The site on elongation factor 1-beta from the TACK group posed a problem of mixed chemistry. It consisted largely of β-strands in which greasy side chains lay among lysines and acidic residues, so a binder had to cover nonpolar surface without leaving nearby charges stranded. The binder here was a nanobody, and both chains are numbered sequentially, without an antibody numbering scheme. All structures and outcomes came from computational prediction, and none was confirmed by experiment.

Target sequence: MAENALLIEIIPDDPDVNLDEILKKIQDTLPADVTLKDYKVEPFVFGLNKLKIMLIIPEKEGLTTEIEETINSIPGISAEILSITRL

Starting nanobody: DVQLVESGGGLVQPGGSLRLSCAASGDISSINLMGWYRQAPGKQRELVATILRRGKTLYADSVKGRFTISRDNAKNTVYLQMNSLRPEDTAVYYCNAVRFLGLGYRVEYWGQGTLVTVSS

The predicted pose of the binder on its target:
Amino acid sequence: MAENALLIEIIPDDPDVNLDEILKKIQDTLPADVTLKDYKVEPFVFGLNKLKIMLIIPEKEGLTTEIEETINSIPGISAEILSITRL
Amino acid sequence: DVQLVESGGGLVQPGGSLRLSCAASGDISSINLMGWYRQAPGKQRELVATILRRGKTLYADSVKGRFTISRDNAKNTVYLQMNSLRPEDTAVYYCNAVRFLGLGYRVEYWGQGTLVTVSS
Repeated sequence: MAENALLIEIIPDDPDVNLDEILKKIQDTLPADVTLKDYKVEPFVFGLNKLKIMLIIPEKEGLTTEIEETINSIPGISAEILSITRL
Repeated sequence: DVQLVESGGGLVQPGGSLRLSCAASGDISSINLMGWYRQAPGKQRELVATILRRGKTLYADSVKGRFTISRDNAKNTVYLQMNSLRPEDTAVYYCNAVRFLGLGYRVEYWGQGTLVTVSS
């Protein structure tokens, strides 16, 4: 079965957004066939931190769009897909 | 490759306005963010504003409420609307674009710069 690695960057609206809570919300919201493989919080710009996550997903039409939309529905953050790599 | 061409700089009085443009061309479909930096004489280059592919905007504290970054996707052009200009905004303004190449790697593209002088 073909799988892809999805690298996503999550940027909070302000420094007070708790990225640990955001990560938990993401895990609770993602579809069952999506696996969180790794994550990292790192500095960004203007005093913000960003959360990077790596997801392992099946190759499935529309799933990448669904994931991006699902994460972006979480208040207080914006998410962007950085890369998609076939495994 | 990506080419960035800035325009719109000039001489303006304090309190005035300018709009900078950055036209992007080439392989632009995978650019993750674009932004404006500035460098005043004798100072290090600093990030002023950035706009992400999906439209989120971020600003340096020194320009919040005065500068607005925006994008016209049909023209592949990013703008910096600069209002209420102050002498300390005098600098060469550079357009920047970033393409991420996976975990931990990125390519940055820079324009030639456009000079903004705020003086009475």

In the starting model, the nanobody's CDR2 lay against the target's I11, D13, E68 and E80, while CDR3 reached its L7, K52 and L82. Binder residues L33, L47, L58 and A60 covered the target's F44–F46 stretch. Each round compared a substitution with the reference, meaning the best design up to that point.

## Round 1: F100Y

F100Y, in CDR3, raised predicted affinity. The phenylalanine had rested against the target's L82, and tyrosine kept that contact while hydrogen bonding to the target's K50. The added hydroxyl probably suited a spot where a nonpolar surface met a charged one. This variant became the reference.

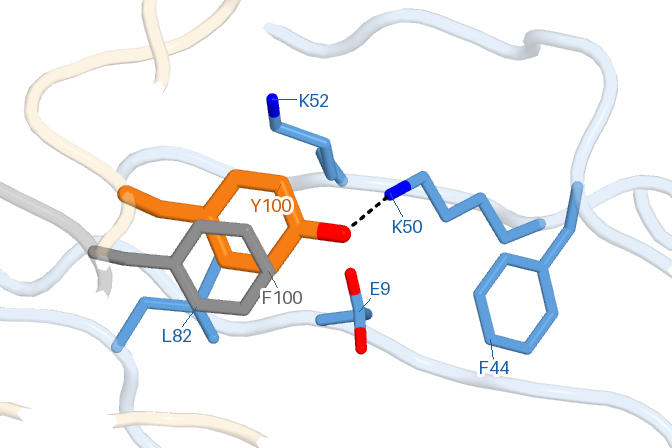
F100Y with target residues E9, F44, K50, K52 and L82; in the close-ups the old side chain is gray, the new one orange and the target blue. Dashes in these pictures mark polar contacts in a single prediction; the text counts only contacts that most of the models share.

## Round 2: R54L

Predicted affinity was essentially unchanged by R54L in CDR2. Leucine preserved the packing and backbone hydrogen bond with the target's E80, but gave up arginine's salt bridge to the target's E68. The binder's neighboring R53 took over that bridge, which may have offset the loss. The reference kept R54.

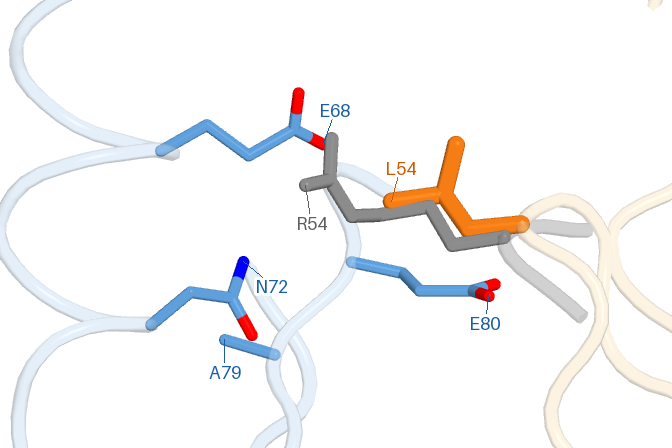
R54L beside target residues E68, N72, A79 and E80.

## Round 3: Y59L

Y59L, also in CDR2, was expected neither to help nor to hurt. Tyrosine and leucine alike only grazed the target's F46, so there was apparently little to gain or lose. The substitution was not carried forward.

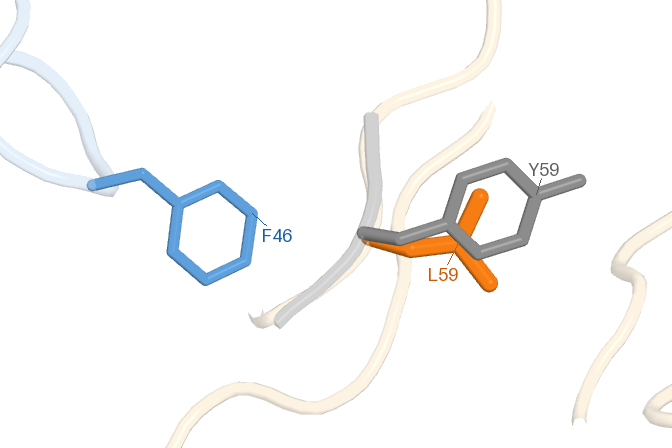
Y59L near the target's F46.

## Round 4: G104Y

With G104Y in CDR3, predicted affinity rose. Glycine had made only glancing contact with the target's K40 and K52, whereas tyrosine lay against K40. An aromatic ring can cover the hydrocarbon stem of a lysine while leaving its charged tip in water, a plausible source of the gain. The reference now carried F100Y/G104Y.

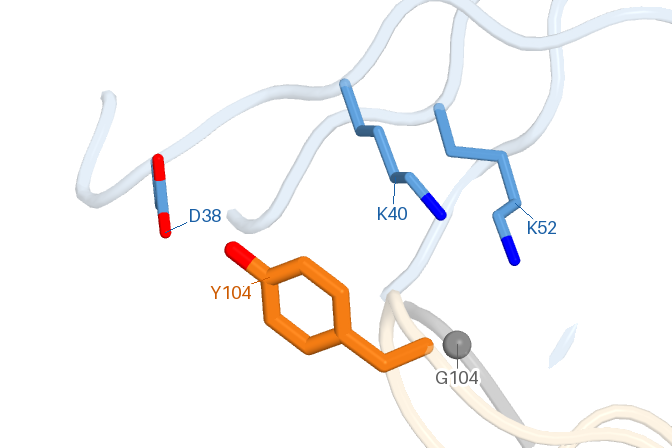
G104Y with target residues D38, K40 and K52.

## Round 5: Y100M

Y100M lowered predicted affinity. Methionine still touched the target's L82, but exchanged tyrosine's hydrogen bond and packing with K50 for packing against the target's K52. The binder's N32 also lost a hydrogen bond to the L82 backbone. The new nonpolar contact seemingly could not repay these polar losses, and Y100 stayed.

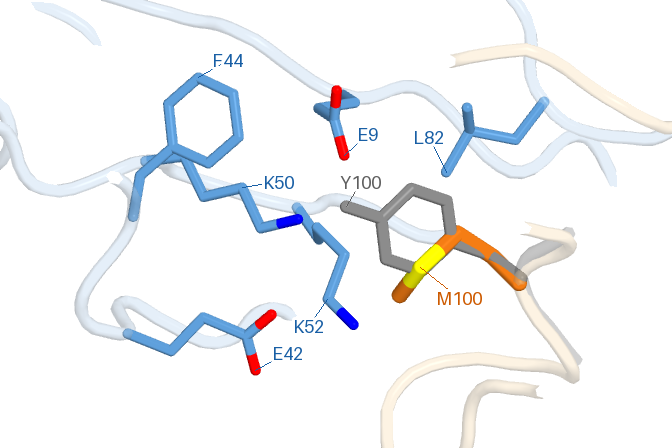
Y100M among target residues E9, E42, F44, K50, K52 and L82.

## Round 6: N32L

Predicted affinity fell sharply with N32L in CDR1. Asparagine had both touched the target's L82 and hydrogen bonded to its backbone; leucine, similar in size but lacking the amide, could only touch it. Elsewhere, the binder's R106 came close to the like-charged target K50, and its L58 lost contact with the target's L48. The missing bond and the repulsion may both have contributed. N32 was retained.

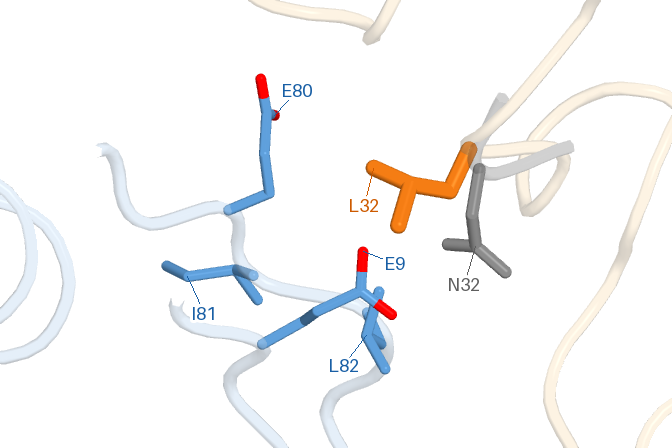
N32L beside target residues E9, E80, I81 and L82.

## Round 7: L58D

L58D, in CDR2, was expected to hurt. Leucine had nestled against the target's F44, F46 and L48, of which aspartate reached only F46, and the salt bridge from the binder's K56 to the target's D13 disappeared. A short, charged side chain was probably a poor match for this greasy patch, where it would have to shed water without a compensating partner. The reference kept L58.

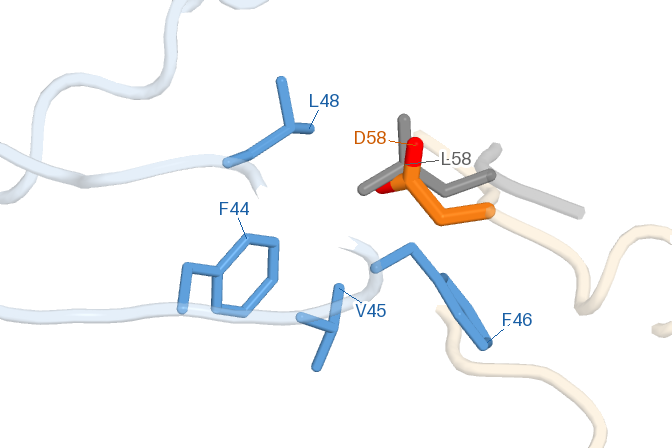
L58D with target residues F44, V45, F46 and L48.

## Round 8: L103R

For L103R in CDR3, predicted affinity was far lower. In the reference, leucine lay among the target's L7, D38, Y39 and K52, with a backbone hydrogen bond to K52. The variant could not be placed reliably on the target, so its contacts were unknown. A long, positive side chain may have been hard to accommodate beside L7 and K52, though this remained conjecture. The substitution was dropped.

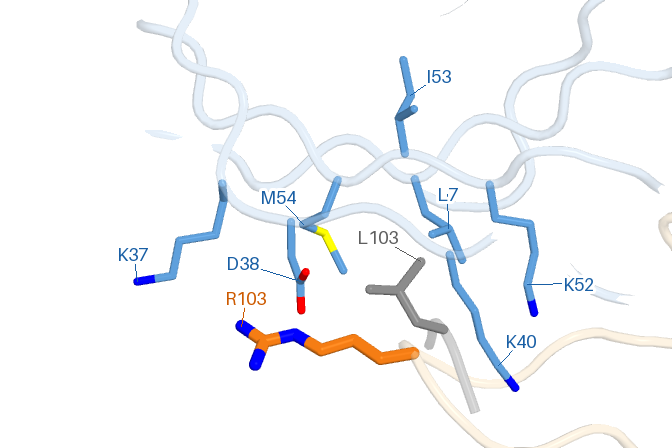
L103R, laid onto the earlier design's pose, with target residues L7, K37, D38, K40, K52, I53 and M54.

## Round 9: Y100T

Y100T left predicted affinity about where it was. Threonine kept contact with the target's L82 but lost tyrosine's interactions with K50. Meanwhile, the binder's N32 switched its hydrogen bond from the L82 backbone to the target's E9. That rearrangement may have compensated, suggesting that the K50 bond was not indispensable. Y100 remained in the reference.

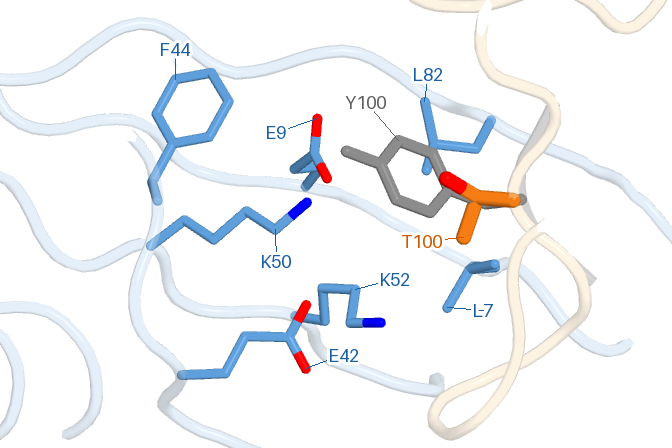
Y100T among target residues L7, E9, E42, F44, K50, K52 and L82.

## Round 10: R53N

R53N, in CDR2, was expected to help. Both residues made the same backbone hydrogen bond to the target's E80, so the contacts did not explain the gain. The arginine side chain had no salt bridge in the reference and was apparently dispensable there. The reference became R53N/F100Y/G104Y.

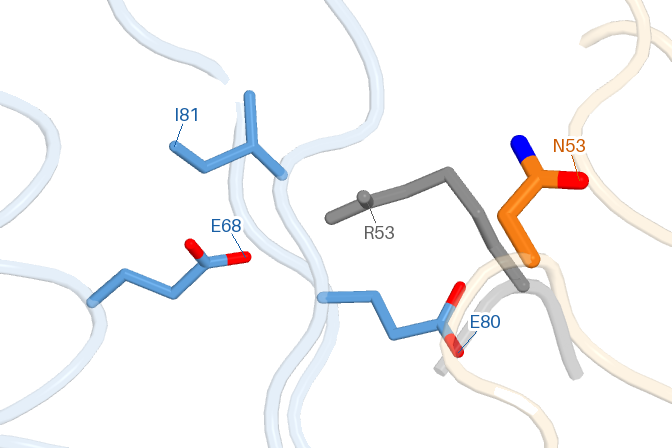
R53N beside target residues E68, E80 and I81.

## Round 11: G102N

No appreciable change in predicted affinity followed G102N in CDR3. Like glycine, asparagine merely brushed the target's L7 and K52, and its amide found no partner on the target. The reference kept G102.

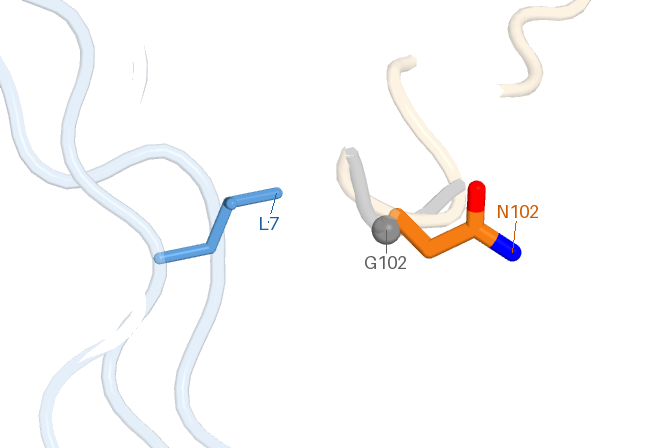
G102N near the target's L7.

## Round 12: Y100N

Predicted affinity was lower with Y100N. Asparagine stayed against the target's L82 and hydrogen bonded to K52, but lost both the bond and the packing with the target's K50. A bond to the other lysine did not appear to be an equivalent exchange, and the substitution was discarded.

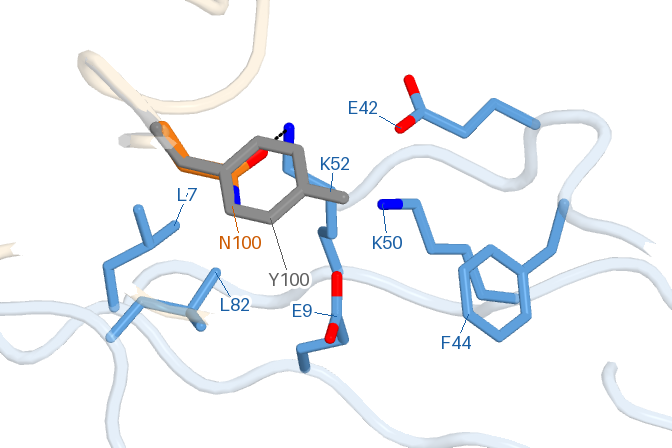
Y100N among target residues L7, E9, E42, F44, K50, K52 and L82.

## Round 13: Y100F

The reversion Y100F was expected to hurt. Phenylalanine retained only the contact with the target's L82, abandoning K50. Since the two side chains differ only by a hydroxyl, this supported the inference from round 1 that the hydroxyl gave tyrosine its advantage over phenylalanine. Y100 was kept.

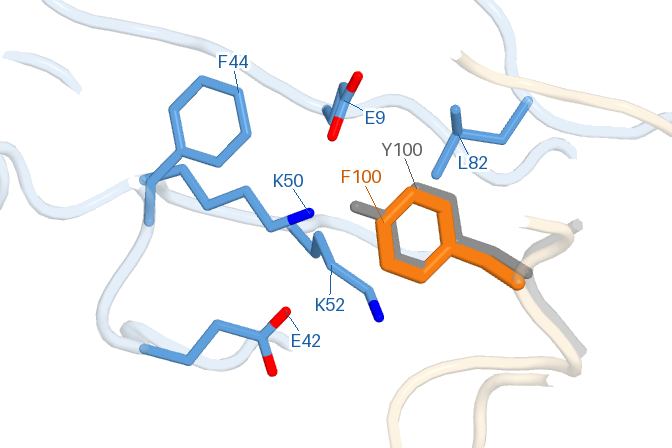
Y100F with target residues E9, E42, F44, K50, K52 and L82.

## Round 14: L103V

L103V caused a large fall in predicted affinity. Leucine, which by now also touched the target's I53, had reached L7 and Y39; the shorter valine reached neither, although it held on to D38, K52, I53 and the backbone hydrogen bond. New packing of the binder's Y100 against K52 and Y104 against D38 did not make up the difference. Nonpolar character alone seemed insufficient without leucine's reach and shape, and L103 stayed.

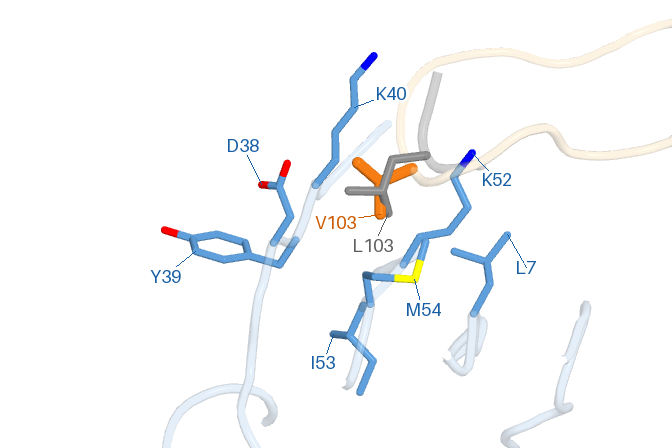
L103V among target residues L7, D38, Y39, K40, K52, I53 and M54.

## Round 15: L103Y

Predicted affinity was much lower with L103Y. Tyrosine kept the target's L7 and D38 and the backbone bond to K52, reached K40 and M54, and hydrogen bonded to the backbone of Y39 and K40. However, it gave up packing with Y39, K52 and I53. The binder's Y100 also stopped packing against K50, while its Y104 lost both the K40 contact and a hydrogen bond to D38 present in the reference. The larger ring probably disturbed its CDR3 neighbors, so leucine was retained.

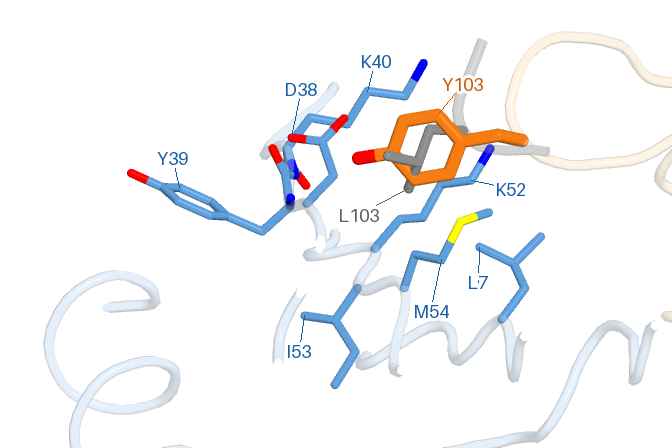
L103Y among target residues L7, D38, Y39, K40, K52, I53 and M54.

## Round 16: R54Q

With R54Q, predicted affinity fell. Glutamine maintained the contacts with the target's E80 and added a hydrogen bond to its A79 backbone, but the E68 salt bridge was lost, as was the bridge between the binder's K56 and the target's D13. Unlike in round 2, binder position 53 held no arginine to take over E68, which may explain the different outcome. The reference kept R54.

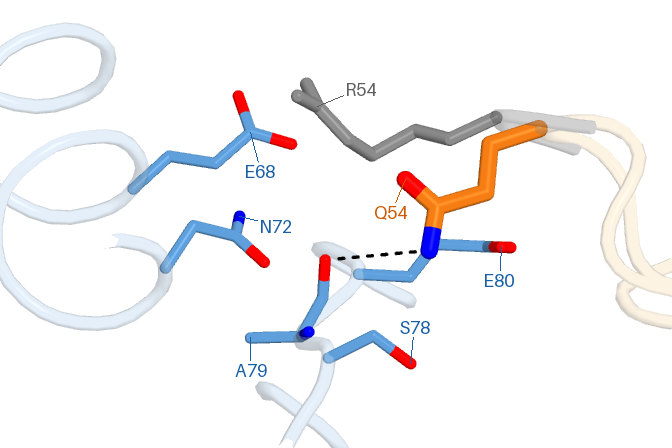
R54Q beside target residues E68, N72, S78, A79 and E80.

## Round 17: L52Q

L52Q, in CDR2, reduced predicted affinity. Leucine had fitted against the target's I11 and E80, and glutamine traded both contacts for a hydrogen bond to the target's E9. An exposed hydrogen bond competes with water and was probably worth less than covering the isoleucine. L52 was retained.

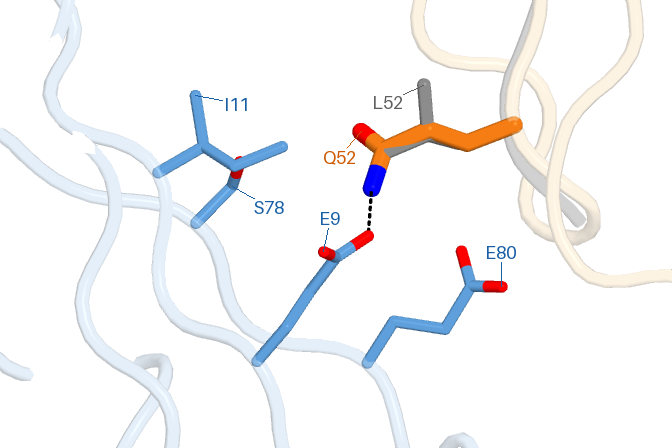
L52Q with target residues E9, I11, S78 and E80.

## Round 18: G102A

G102A was expected to hurt. Alanine, like glycine, hardly met the target's L7 and K52, but contacts were lost nearby: binder Y100 with target K50 (packing), binder L103 with target I53, and binder Y104 with target D38. Size alone was an unlikely cause, since asparagine had been tolerated. The loop may have needed a backbone conformation more accessible to glycine and asparagine than to alanine. G102 stayed.

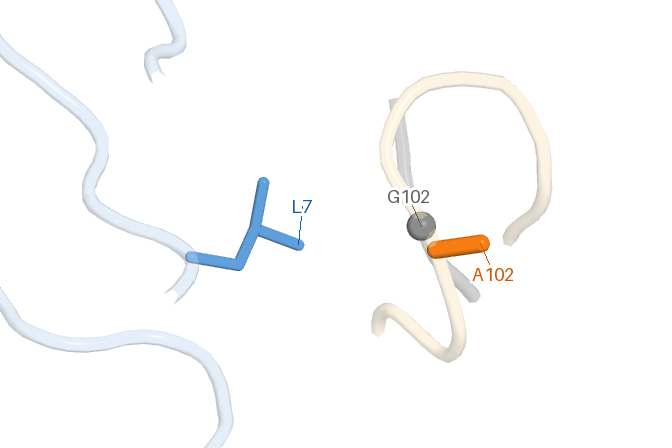
G102A near the target's L7.

## Round 19: Y59G

Predicted affinity held steady with Y59G. Removing the side chain left the same marginal contact with the target's F46, suggesting, as in round 3, that this side chain contributed little to the interface. The reference was unchanged.

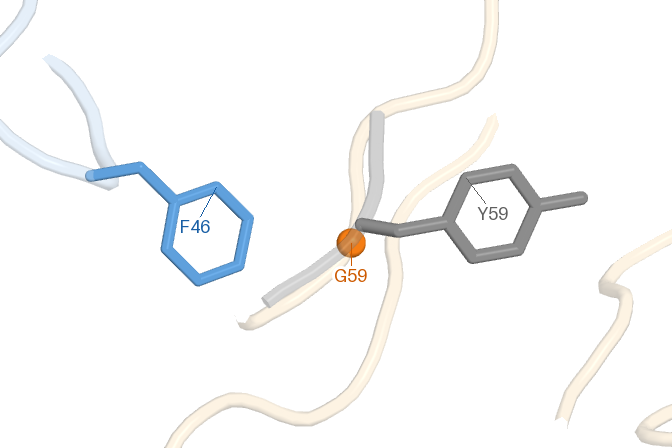
Y59G near the target's F46.

## The resulting design

The best design was R53N/F100Y/G104Y. Its predicted affinity was far higher than that of the starting nanobody, and its interface was modelled with confidence.

Final nanobody: DVQLVESGGGLVQPGGSLRLSCAASGDISSINLMGWYRQAPGKQRELVATILNRGKTLYADSVKGRFTISRDNAKNTVYLQMNSLRPEDTAVYYCNAVRYLGLYYRVEYWGQGTLVTVSS

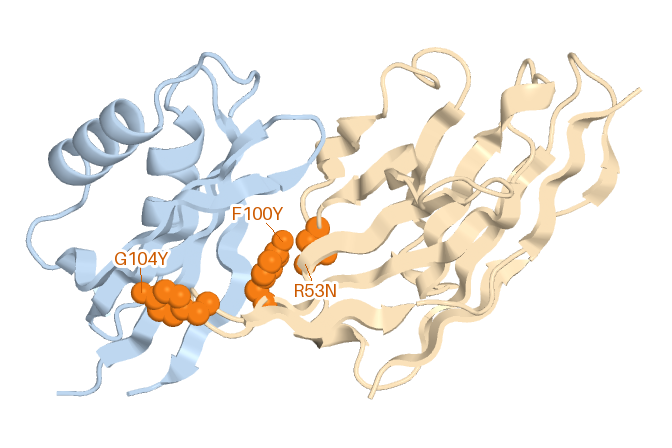
The whole final complex, with the target pale blue, the binder pale orange and the side chains that differ from the start as orange spheres.

In CDR3, the predictions favored leucine at binder position 103, fitted among the target's L7, D38, Y39, K52 and I53; shorter, bulkier and charged replacements all fared far worse. They favored tyrosine at 104, against the target's K40 and D38, and at 100, spanning its K50 and L82, although threonine did about as well at 100. Glycine or asparagine suited position 102, while alanine did not.

Elsewhere, the predictions favored a hydrogen-bonding asparagine at binder position 32 for the target's L82 backbone, and leucines at 52 and 58 for its I11 and its F44/F46 patch. They also favored an arginine within reach of the target's E68, supplied by position 54, with asparagine at 53. Position 59 was indifferent to the changes tried. The main things to avoid were polar side chains on the greasy patches, loss of a polar partner without compensation, and new contacts gained at the expense of neighboring ones.